# Mutating a minibinder against a bacterial acyl-CoA thioesterase

The target is a bacterial acyl-CoA thioesterase.

Target sequence: METQPVRVDDIDDLGHVNTVVYLRWVQDVAAAHWESATSPAERADIGWVVLRQEIDYKHPARPGDDVIGRTWVGRPSAATFERHTEILRARDQRVLARARSLWCPVHPGTGRLRRIDSTLHDRFYAH

Starting minibinder: MSEIIYEDGRLKIERKDDGSIEVGYYKKDKNGKLIPITILVLRNVKIDDKDLIKIIKKSIKILLN

The predicted pose of the binder on its target:
Amino acid sequence: METQPVRVDDIDDLGHVNTVVYLRWVQDVAAAHWESATSPAERADIGWVVLRQEIDYKHPARPGDDVIGRTWVGRPSAATFERHTEILRARDQRVLARARSLWCPVHPGTGRLRRIDSTLHDRFYAH
Amino acid sequence: MSEIIYEDGRLKIERKDDGSIEVGYYKKDKNGKLIPITILVLRNVKIDDKDLIKIIKKSIKILLN
């Protein structure tokens, strides 16, 4: 779970949090989760590409809000990893956005699809 | 019926029949065919298409860099 303040630079020309900033928050939470479950050596050996990212905007974030990211991994697949993320307003835990992301693990140097061994897989899902 | 609301050589933005916005980012293959790299689906966006296109174009470089 990650907490971040809404910054002035996150506000678009219309006075709202920039639509794409929610996607940055989703990515930050995913990276933190991956880092919490892995070693530097494992992270150096596995790259990730996002194939699809779906986001439902539920309620606007405003200047002065703090946001919390909550994330978990969905049903396992041999080729893809489904991730779910909620962005919440910290003071009342209202859901501001929900996201579903599909990721593929790749070899960092080539970009070729790779597998993740069962022990790392299970550790990632345990977190 | 879906509607393309913005398109250039690498970015396509469509309004889908269900009201969602689909943002495709593309590259060219060896034959010049556009191949999607990433698809974003944005639901419940409450701003008009002109303002949405402006925000996506302004911000998408940050996400894809």
């Amino acid at each position: 779970m990650e907490t971040q303040p809404v910054r002035v630079d996150d506000i678009d020309d219309l006075g709202h949090v920039n639509t794409v900033v929610y996607l940055r928050w989703v990515q930050d939470v995913a990276a933190a989760h991956w880092e919490s479950a892995t070693s530097p050596a494992e992270r150096a050996d596995i790259g990730w590409v996002v194939l699809r990212q779906e986001i439902d905007y539920k309620h606007p974030a405003r200047p002065g809000d703090d946001v919390i990211g909550r994330t978990w991994v969905g049903r396992p697949s041999a080729a893809t990893f489904e991730r779910h993320t909620e962005i919440l307003r910290a003071r009342d835990q209202r859901v501001l956005a929900r996201a579903r992301s599909l990721w593929c693990p790749v070899h960092p140097g080539t970009g070729r699809l790779r597998r993740i061994d069962s022990t790392l897989h299970d550790r990632f899902y345990a977190h | 019926m879906s509607e393309i609301i913005y398109e250039d050589g690498r970015l396509k933005i469509e309004r889908k029949d269900d009201g969602s916005i689909e943002v495709g980012y593309y590259k060219k293959d060896k034959n010049g065919k556009l191949i999607p790299i990433t698809i974003l689906v944005l639901r419940n966006v409450k701003i008009d298409d002109k303002d949405l296109i402006k925000i996506i174009k302004k911000s998408i470089k940050i996400l894809l860099n």

All structures and changes in binding described here come from computation, not measurement.

## Step 1: V41I/R43K

What does V41I/R43K, in the binder's fourth strand, do to the starting design?

Prediction: The pair is expected to reduce affinity. Binder I41 adds packing against target R52, K43 retains the salt bridge to target E54 but stops packing against it, and both keep their backbone hydrogen bonds. Neither mutation can be singled out here, and the starting design remains the running best.

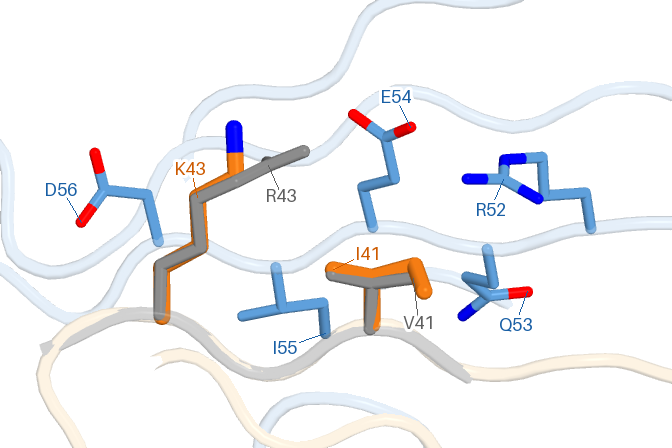
V41I/R43K beside target R52 to D56, with old side chains gray, new ones orange and target residues blue. In every panel, a dashed line is a polar contact in that particular model; some don't hold up in repeat predictions, and the text doesn't count them.

## Step 2: I37V/T38L/I39T

How does I37V/T38L/I39T, earlier in the same strand, fare?

Prediction: Predicted affinity increases, making this the running best. Binder position 38 trades a hydrogen bond to the target's V50 backbone for packing against V50 and L51, plausibly a good match for nonpolar leucine. Binder T39 keeps the backbone pairing and adds contact with target R52, while V37 stays peripheral. In the binder's helix, I55 now meets target T19, and K58 and I62 meet target V20. Each mutation's share of the gain is unknown.

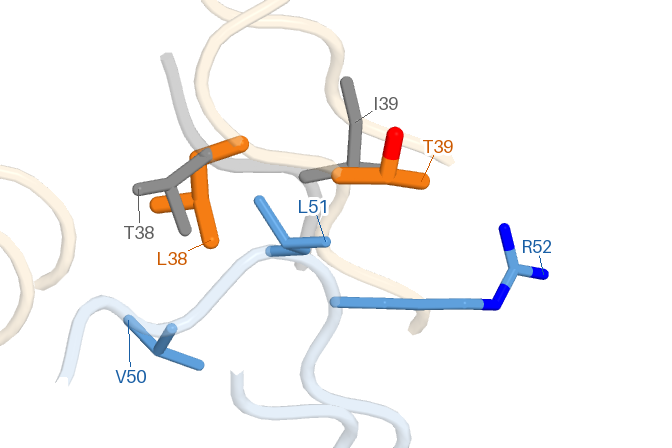
T38L and I39T with target V50, L51 and R52.

## Step 3: L38W/R43G

What follows from L38W/R43G, toward opposite ends of this strand?

Prediction: Predicted affinity is far lower, and the pair is dropped. No reliable complex emerges. Previously, binder L38 lay against target V50 and L51, and binder R43 formed a salt bridge with target E54. Tryptophan may be too bulky, or glycine may loosen the strand.

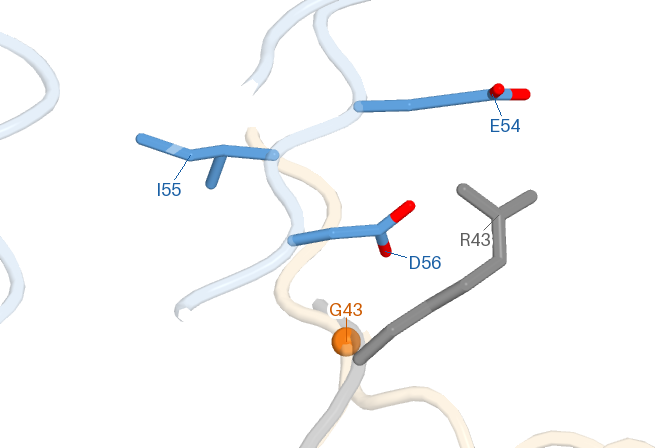
R43G near target E54, I55 and D56.

## Step 4: T39F/I62F

What happens when T39F/I62F puts aromatic rings in the binder's strand and helix?

Prediction: Predicted affinity is about the same, so the running best stands. Binder F39 retains the backbone bonds to target L51 and Q53 and the packing against R52, suggesting a tolerant position. Binder F62 leaves target V20 and only grazes Q27, while binder S59 and L63 take up contact with V20.

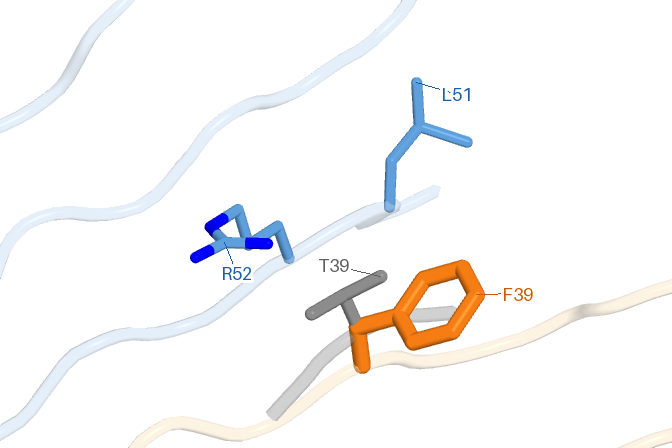
T39F alongside target L51 and R52.

## Step 5: V41I

How does V41I behave alone?

Prediction: It is expected to reduce affinity and is not kept. Like valine, binder I41 pairs with the backbone of target Q53 and I55 and rests against E54. It also reaches target R52, but binder I55 and K58 lose target T19 and V20. The extra methyl group may shift the binder at the helix's expense.

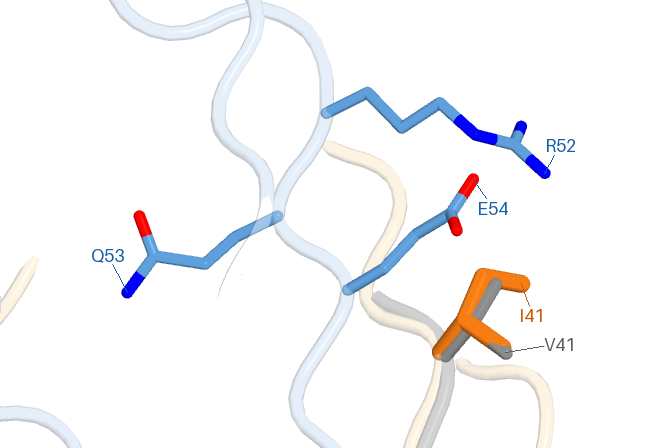
V41I facing target R52, Q53 and E54.

## Step 6: L42I/V45S/L63G

What is the effect of L42I/V45S/L63G, spanning strand, loop and helix?

Prediction: Predicted affinity decreases sharply, leaving the running best unchanged. The variant cannot be placed with confidence. Binder L42 and V45 had packed against target Y57, while binder L63 lightly touched target L23, Q27, V50 and Q53. Poorer nonpolar packing or a helix weakened by glycine could be responsible.

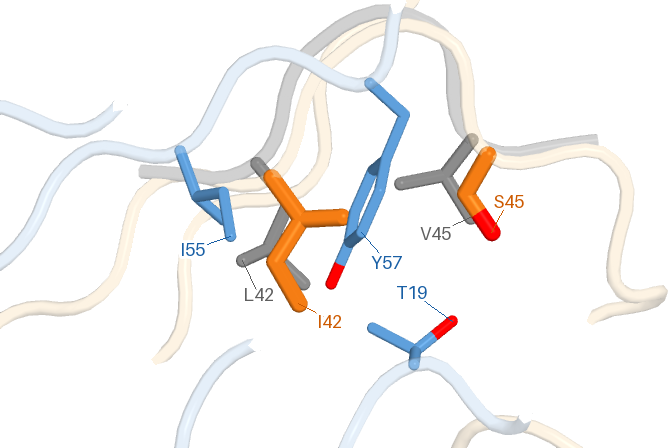
L42I and V45S among target T19, I55 and Y57.

## Step 7: R43P

What does R43P do within the fourth strand?

Prediction: It is expected to reduce affinity greatly and is discarded. The bound arrangement becomes uncertain. Binder R43 had made backbone hydrogen bonds with target I55 and Y57. Proline lacks an amide hydrogen and restricts backbone shape, so it probably disrupts that pairing as well as removing the charge.

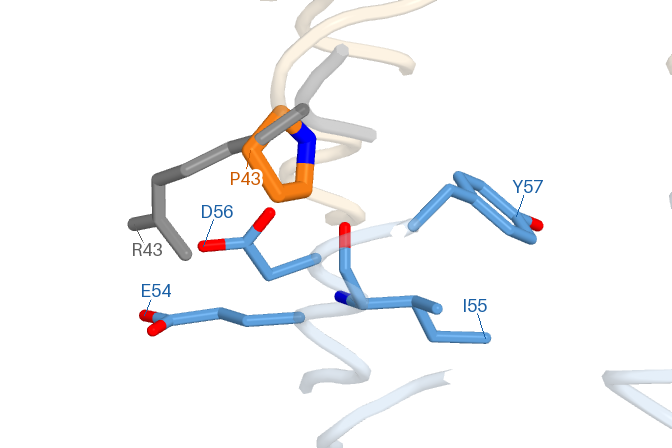
R43P laid onto the earlier design's pose, beside target E54 to Y57.

## Step 8: R43Y

How does R43Y fare at the same position?

Prediction: Predicted affinity is lower, so arginine stays. Binder Y43 preserves the backbone bonds and the packing against target D56, but has no salt bridge to target E54. A neutral ring may suit these acidic neighbors less well than a flexible, positively charged chain.

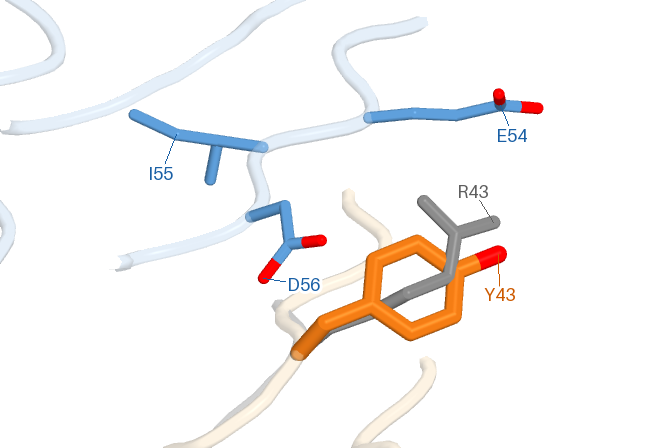
R43Y with target E54, I55 and D56.

## Step 9: V37L/L38Q

What comes of V37L/L38Q, early in the strand?

Prediction: Little change in affinity is expected, and the running best stands. Binder L37 remains peripheral. Binder Q38 loses target L51 but still meets V50 and forms a hydrogen bond to Q53, which may compensate. Contact with target V20 passes from binder K58 and I62 to S59 and L63.

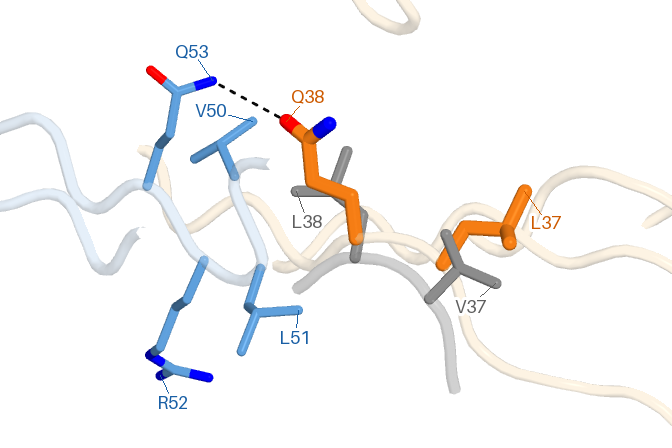
V37L/L38Q along target V50 to Q53.

## Step 10: L38D/N44Y

How does the design respond to L38D/N44Y, in the strand and following loop?

Prediction: Predicted affinity decreases steeply, and neither mutation is kept. There is no dependable model of the complex. Aspartate puts a charge where binder L38 met nonpolar target V50 and L51. Tyrosine replaces binder N44, which hydrogen-bonded to target D56 and the Y57 backbone. Either change could account for the loss.

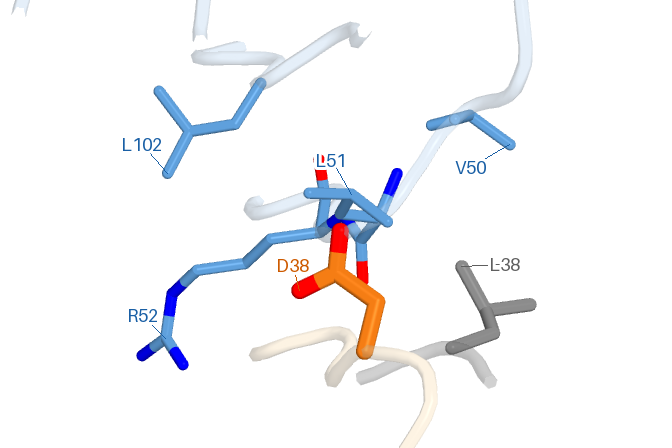
L38D laid onto the earlier design's pose, near target V50, L51, R52 and L102.

## Step 11: N44Q

What happens when N44Q lengthens that loop side chain?

Prediction: Predicted affinity is much lower, so asparagine stays. No trustworthy bound structure results, although glutamine carries the same amide group. The hydrogen bonds to target D56 and Y57, or the loop's shape, may depend on asparagine's shorter reach.

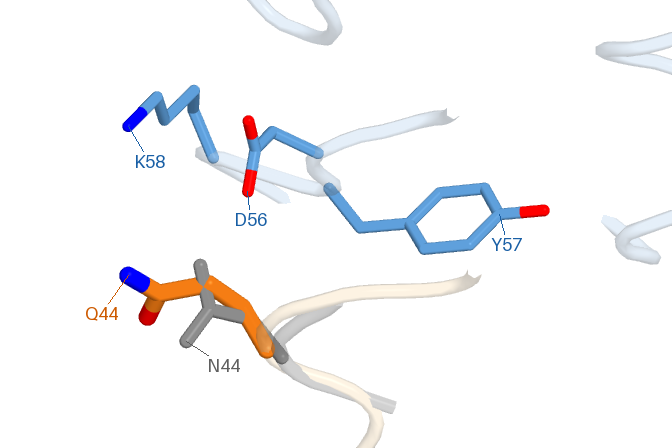
N44Q beside target D56, Y57 and K58.

## Step 12: L42M/N44D/I62K

What does L42M/N44D/I62K do across strand, loop and helix?

Prediction: The trio is expected to reduce affinity substantially and is dropped. Binder M42 adds target I55 to its Y57 contact, but binder D44 loses both of asparagine's hydrogen bonds, and binder K62 leaves target V20. Binder R43 gains a salt bridge to target D56. Repulsion between binder D44 and that same aspartate may contribute to the loss, though this step does not isolate it.

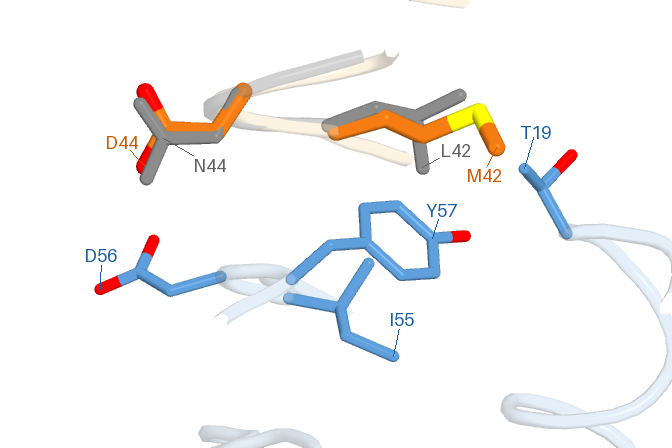
L42M and N44D with target T19, I55, D56 and Y57.

## Step 13: L40G/D51A

What follows when L40G/D51A trims side chains in the strand and helix?

Prediction: Predicted affinity is far lower, and the running best holds. The variant's placement is unreliable. Binder L40 had rested against target Q53, whereas binder D51 only brushed target L14. Glycine may cost packing and strand stability, but an effect of D51A on the fold cannot be excluded.

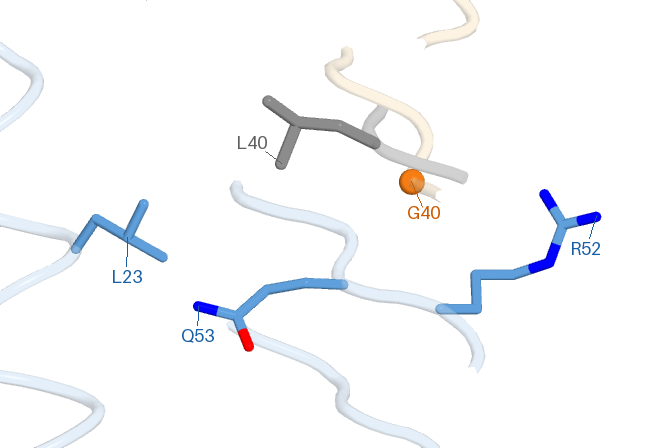
L40G near target L23, R52 and Q53.

## Step 14: L63H

How does L63H, near the helix's end, fare?

Prediction: Predicted affinity decreases greatly, so leucine stays. Binder L63 had only light contacts with target L23, Q27, V50 and Q53, and H63 holds none steadily. The helix also loses target T19 and V20, while binder I55 meets target D12 instead. Leucine may therefore help position the whole helix.

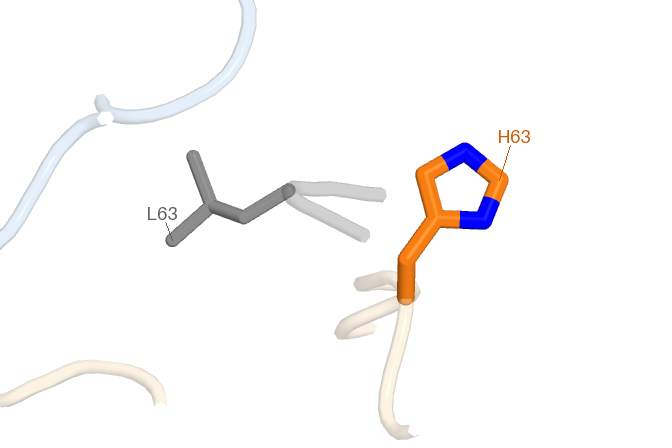
L63H with the old binder laid onto the new pose and no target residue close enough to draw.

## Step 15: G9E/K58E

What is the effect of G9E/K58E, in an early loop and the helix?

Prediction: The pair is expected to enhance affinity greatly and becomes the running best. Binder position 9 has no lasting target contact before or after. Binder E58 only skims target V20, where lysine had packed, and binder I62 gains target R24. Reversing the charge near that arginine may improve the electrostatic match, but the contacts alone do not explain so large a gain, and neither mutation is tested separately.

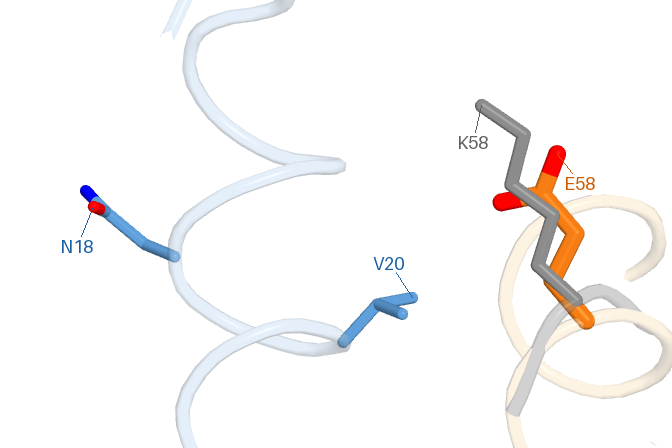
K58E next to target N18 and V20.

## Step 16: S59M

What does S59M do at the next helix position?

Prediction: Predicted affinity is higher, and the mutation joins the running best. Binder S59 scarcely reached target V20 and L23, whereas methionine packs against both and T19. Binder I62 and L63 also gain target L23, and L63 gains target V50 while losing Q27. Binder I55 gives up target T19. The longer nonpolar chain appears to fill space against the target's helix.

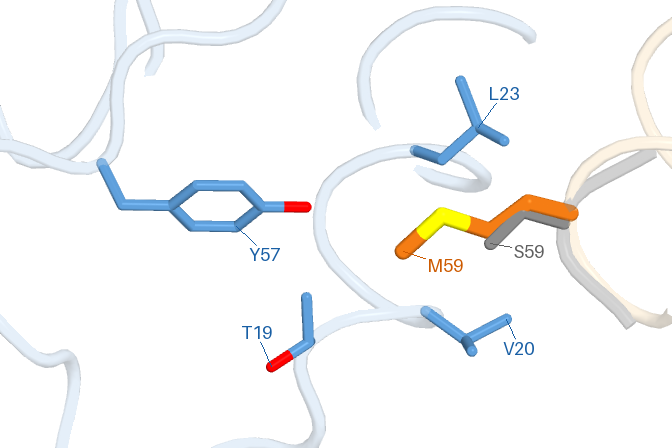
S59M among target T19, V20, L23 and Y57.

## Step 17: R43K

How does R43K behave alone?

Prediction: Predicted affinity is essentially unchanged, and arginine is retained. Binder K43 keeps the backbone bonds and the packing against target D56, but loses the salt bridge to target E54. Taken with R43Y, this suggests that a flexible, positive side chain matters more than that particular bridge.

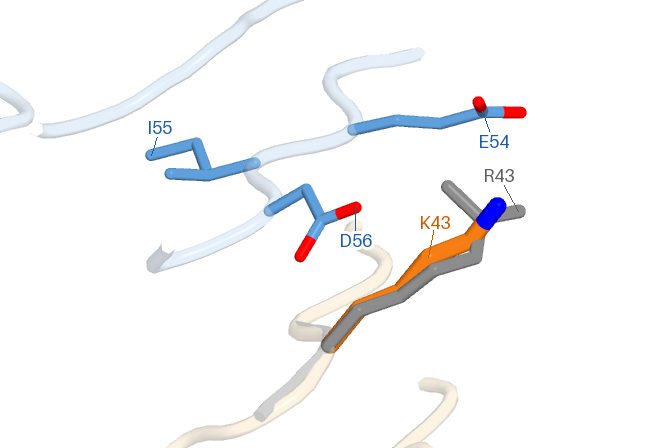
R43K facing target E54, I55 and D56.

## Step 18: L38Q/L40F/L63Y

What comes of replacing three binder leucines through L38Q/L40F/L63Y?

Prediction: Predicted affinity is much lower, and the mutations are discarded. Binder Q38 trades packing against target L51 for hydrogen bonds to Q53 and the V50 backbone, while binder F40 still meets target Q53. Binder Y63 lies against target V20, L23 and Q27 and bonds to the R24 backbone, and binder E22 gains a salt bridge to target R52. However, binder M59 loses target T19, and binder I62 loses target L23 and R24. The larger rings may displace the helix, outweighing the new bonds.

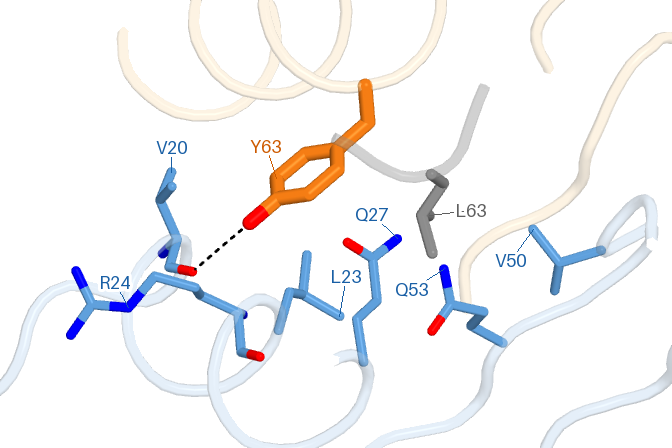
L63Y with target V20, L23, R24, Q27, V50 and Q53.

## The final design

The best design overall comes from step 16 and carries G9E/I37V/T38L/I39T/K58E/S59M. Its predicted affinity is far higher than the starting design's, and its interface is modelled with confidence.

Final sequence: MSEIIYEDERLKIERKDDGSIEVGYYKKDKNGKLIPVLTLVLRNVKIDDKDLIKIIKEMIKILLN

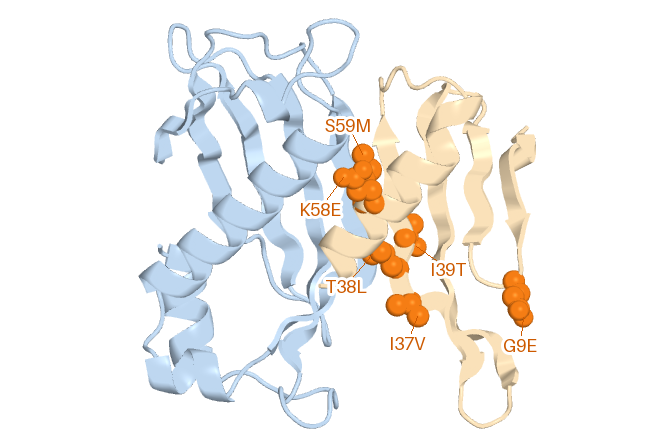
The whole final complex, with the target pale blue, the binder pale orange and side chains that differ from the start as orange spheres.

## What this target wants from a binder

The predictions favor a strand whose positions 39, 41 and 43 pair with the target's backbone from L51 to Y57. Binder position 39 accepts threonine or phenylalanine, 41 prefers valine to isoleucine, and 43 suits arginine or lysine beside acidic target E54 and D56. Binder L38 covers target V50 and L51, though glutamine is tolerated in one combination. Binder L40 meets target Q53, binder L42 and V45 meet target Y57, and position 44 favors asparagine for its hydrogen bond to target D56.

They also favor a nonpolar helix face, with binder M59, I62 and L63 gathered around target L23. Methionine at 59 is the only gain traced to a single mutation. Binder E58 forms a salt bridge with target R24 in the final model, although its predicted benefit is seen only together with G9E.

The clearest things to avoid in the binder are proline or tyrosine at 43, glutamine at 44, histidine at 63 and isoleucine at 41. Glycine at 40, 43 or 63, tryptophan or aspartate at 38, other replacements at 44, and the aromatic pair L40F/L63Y also accompany large predicted losses, but are tested only in combinations.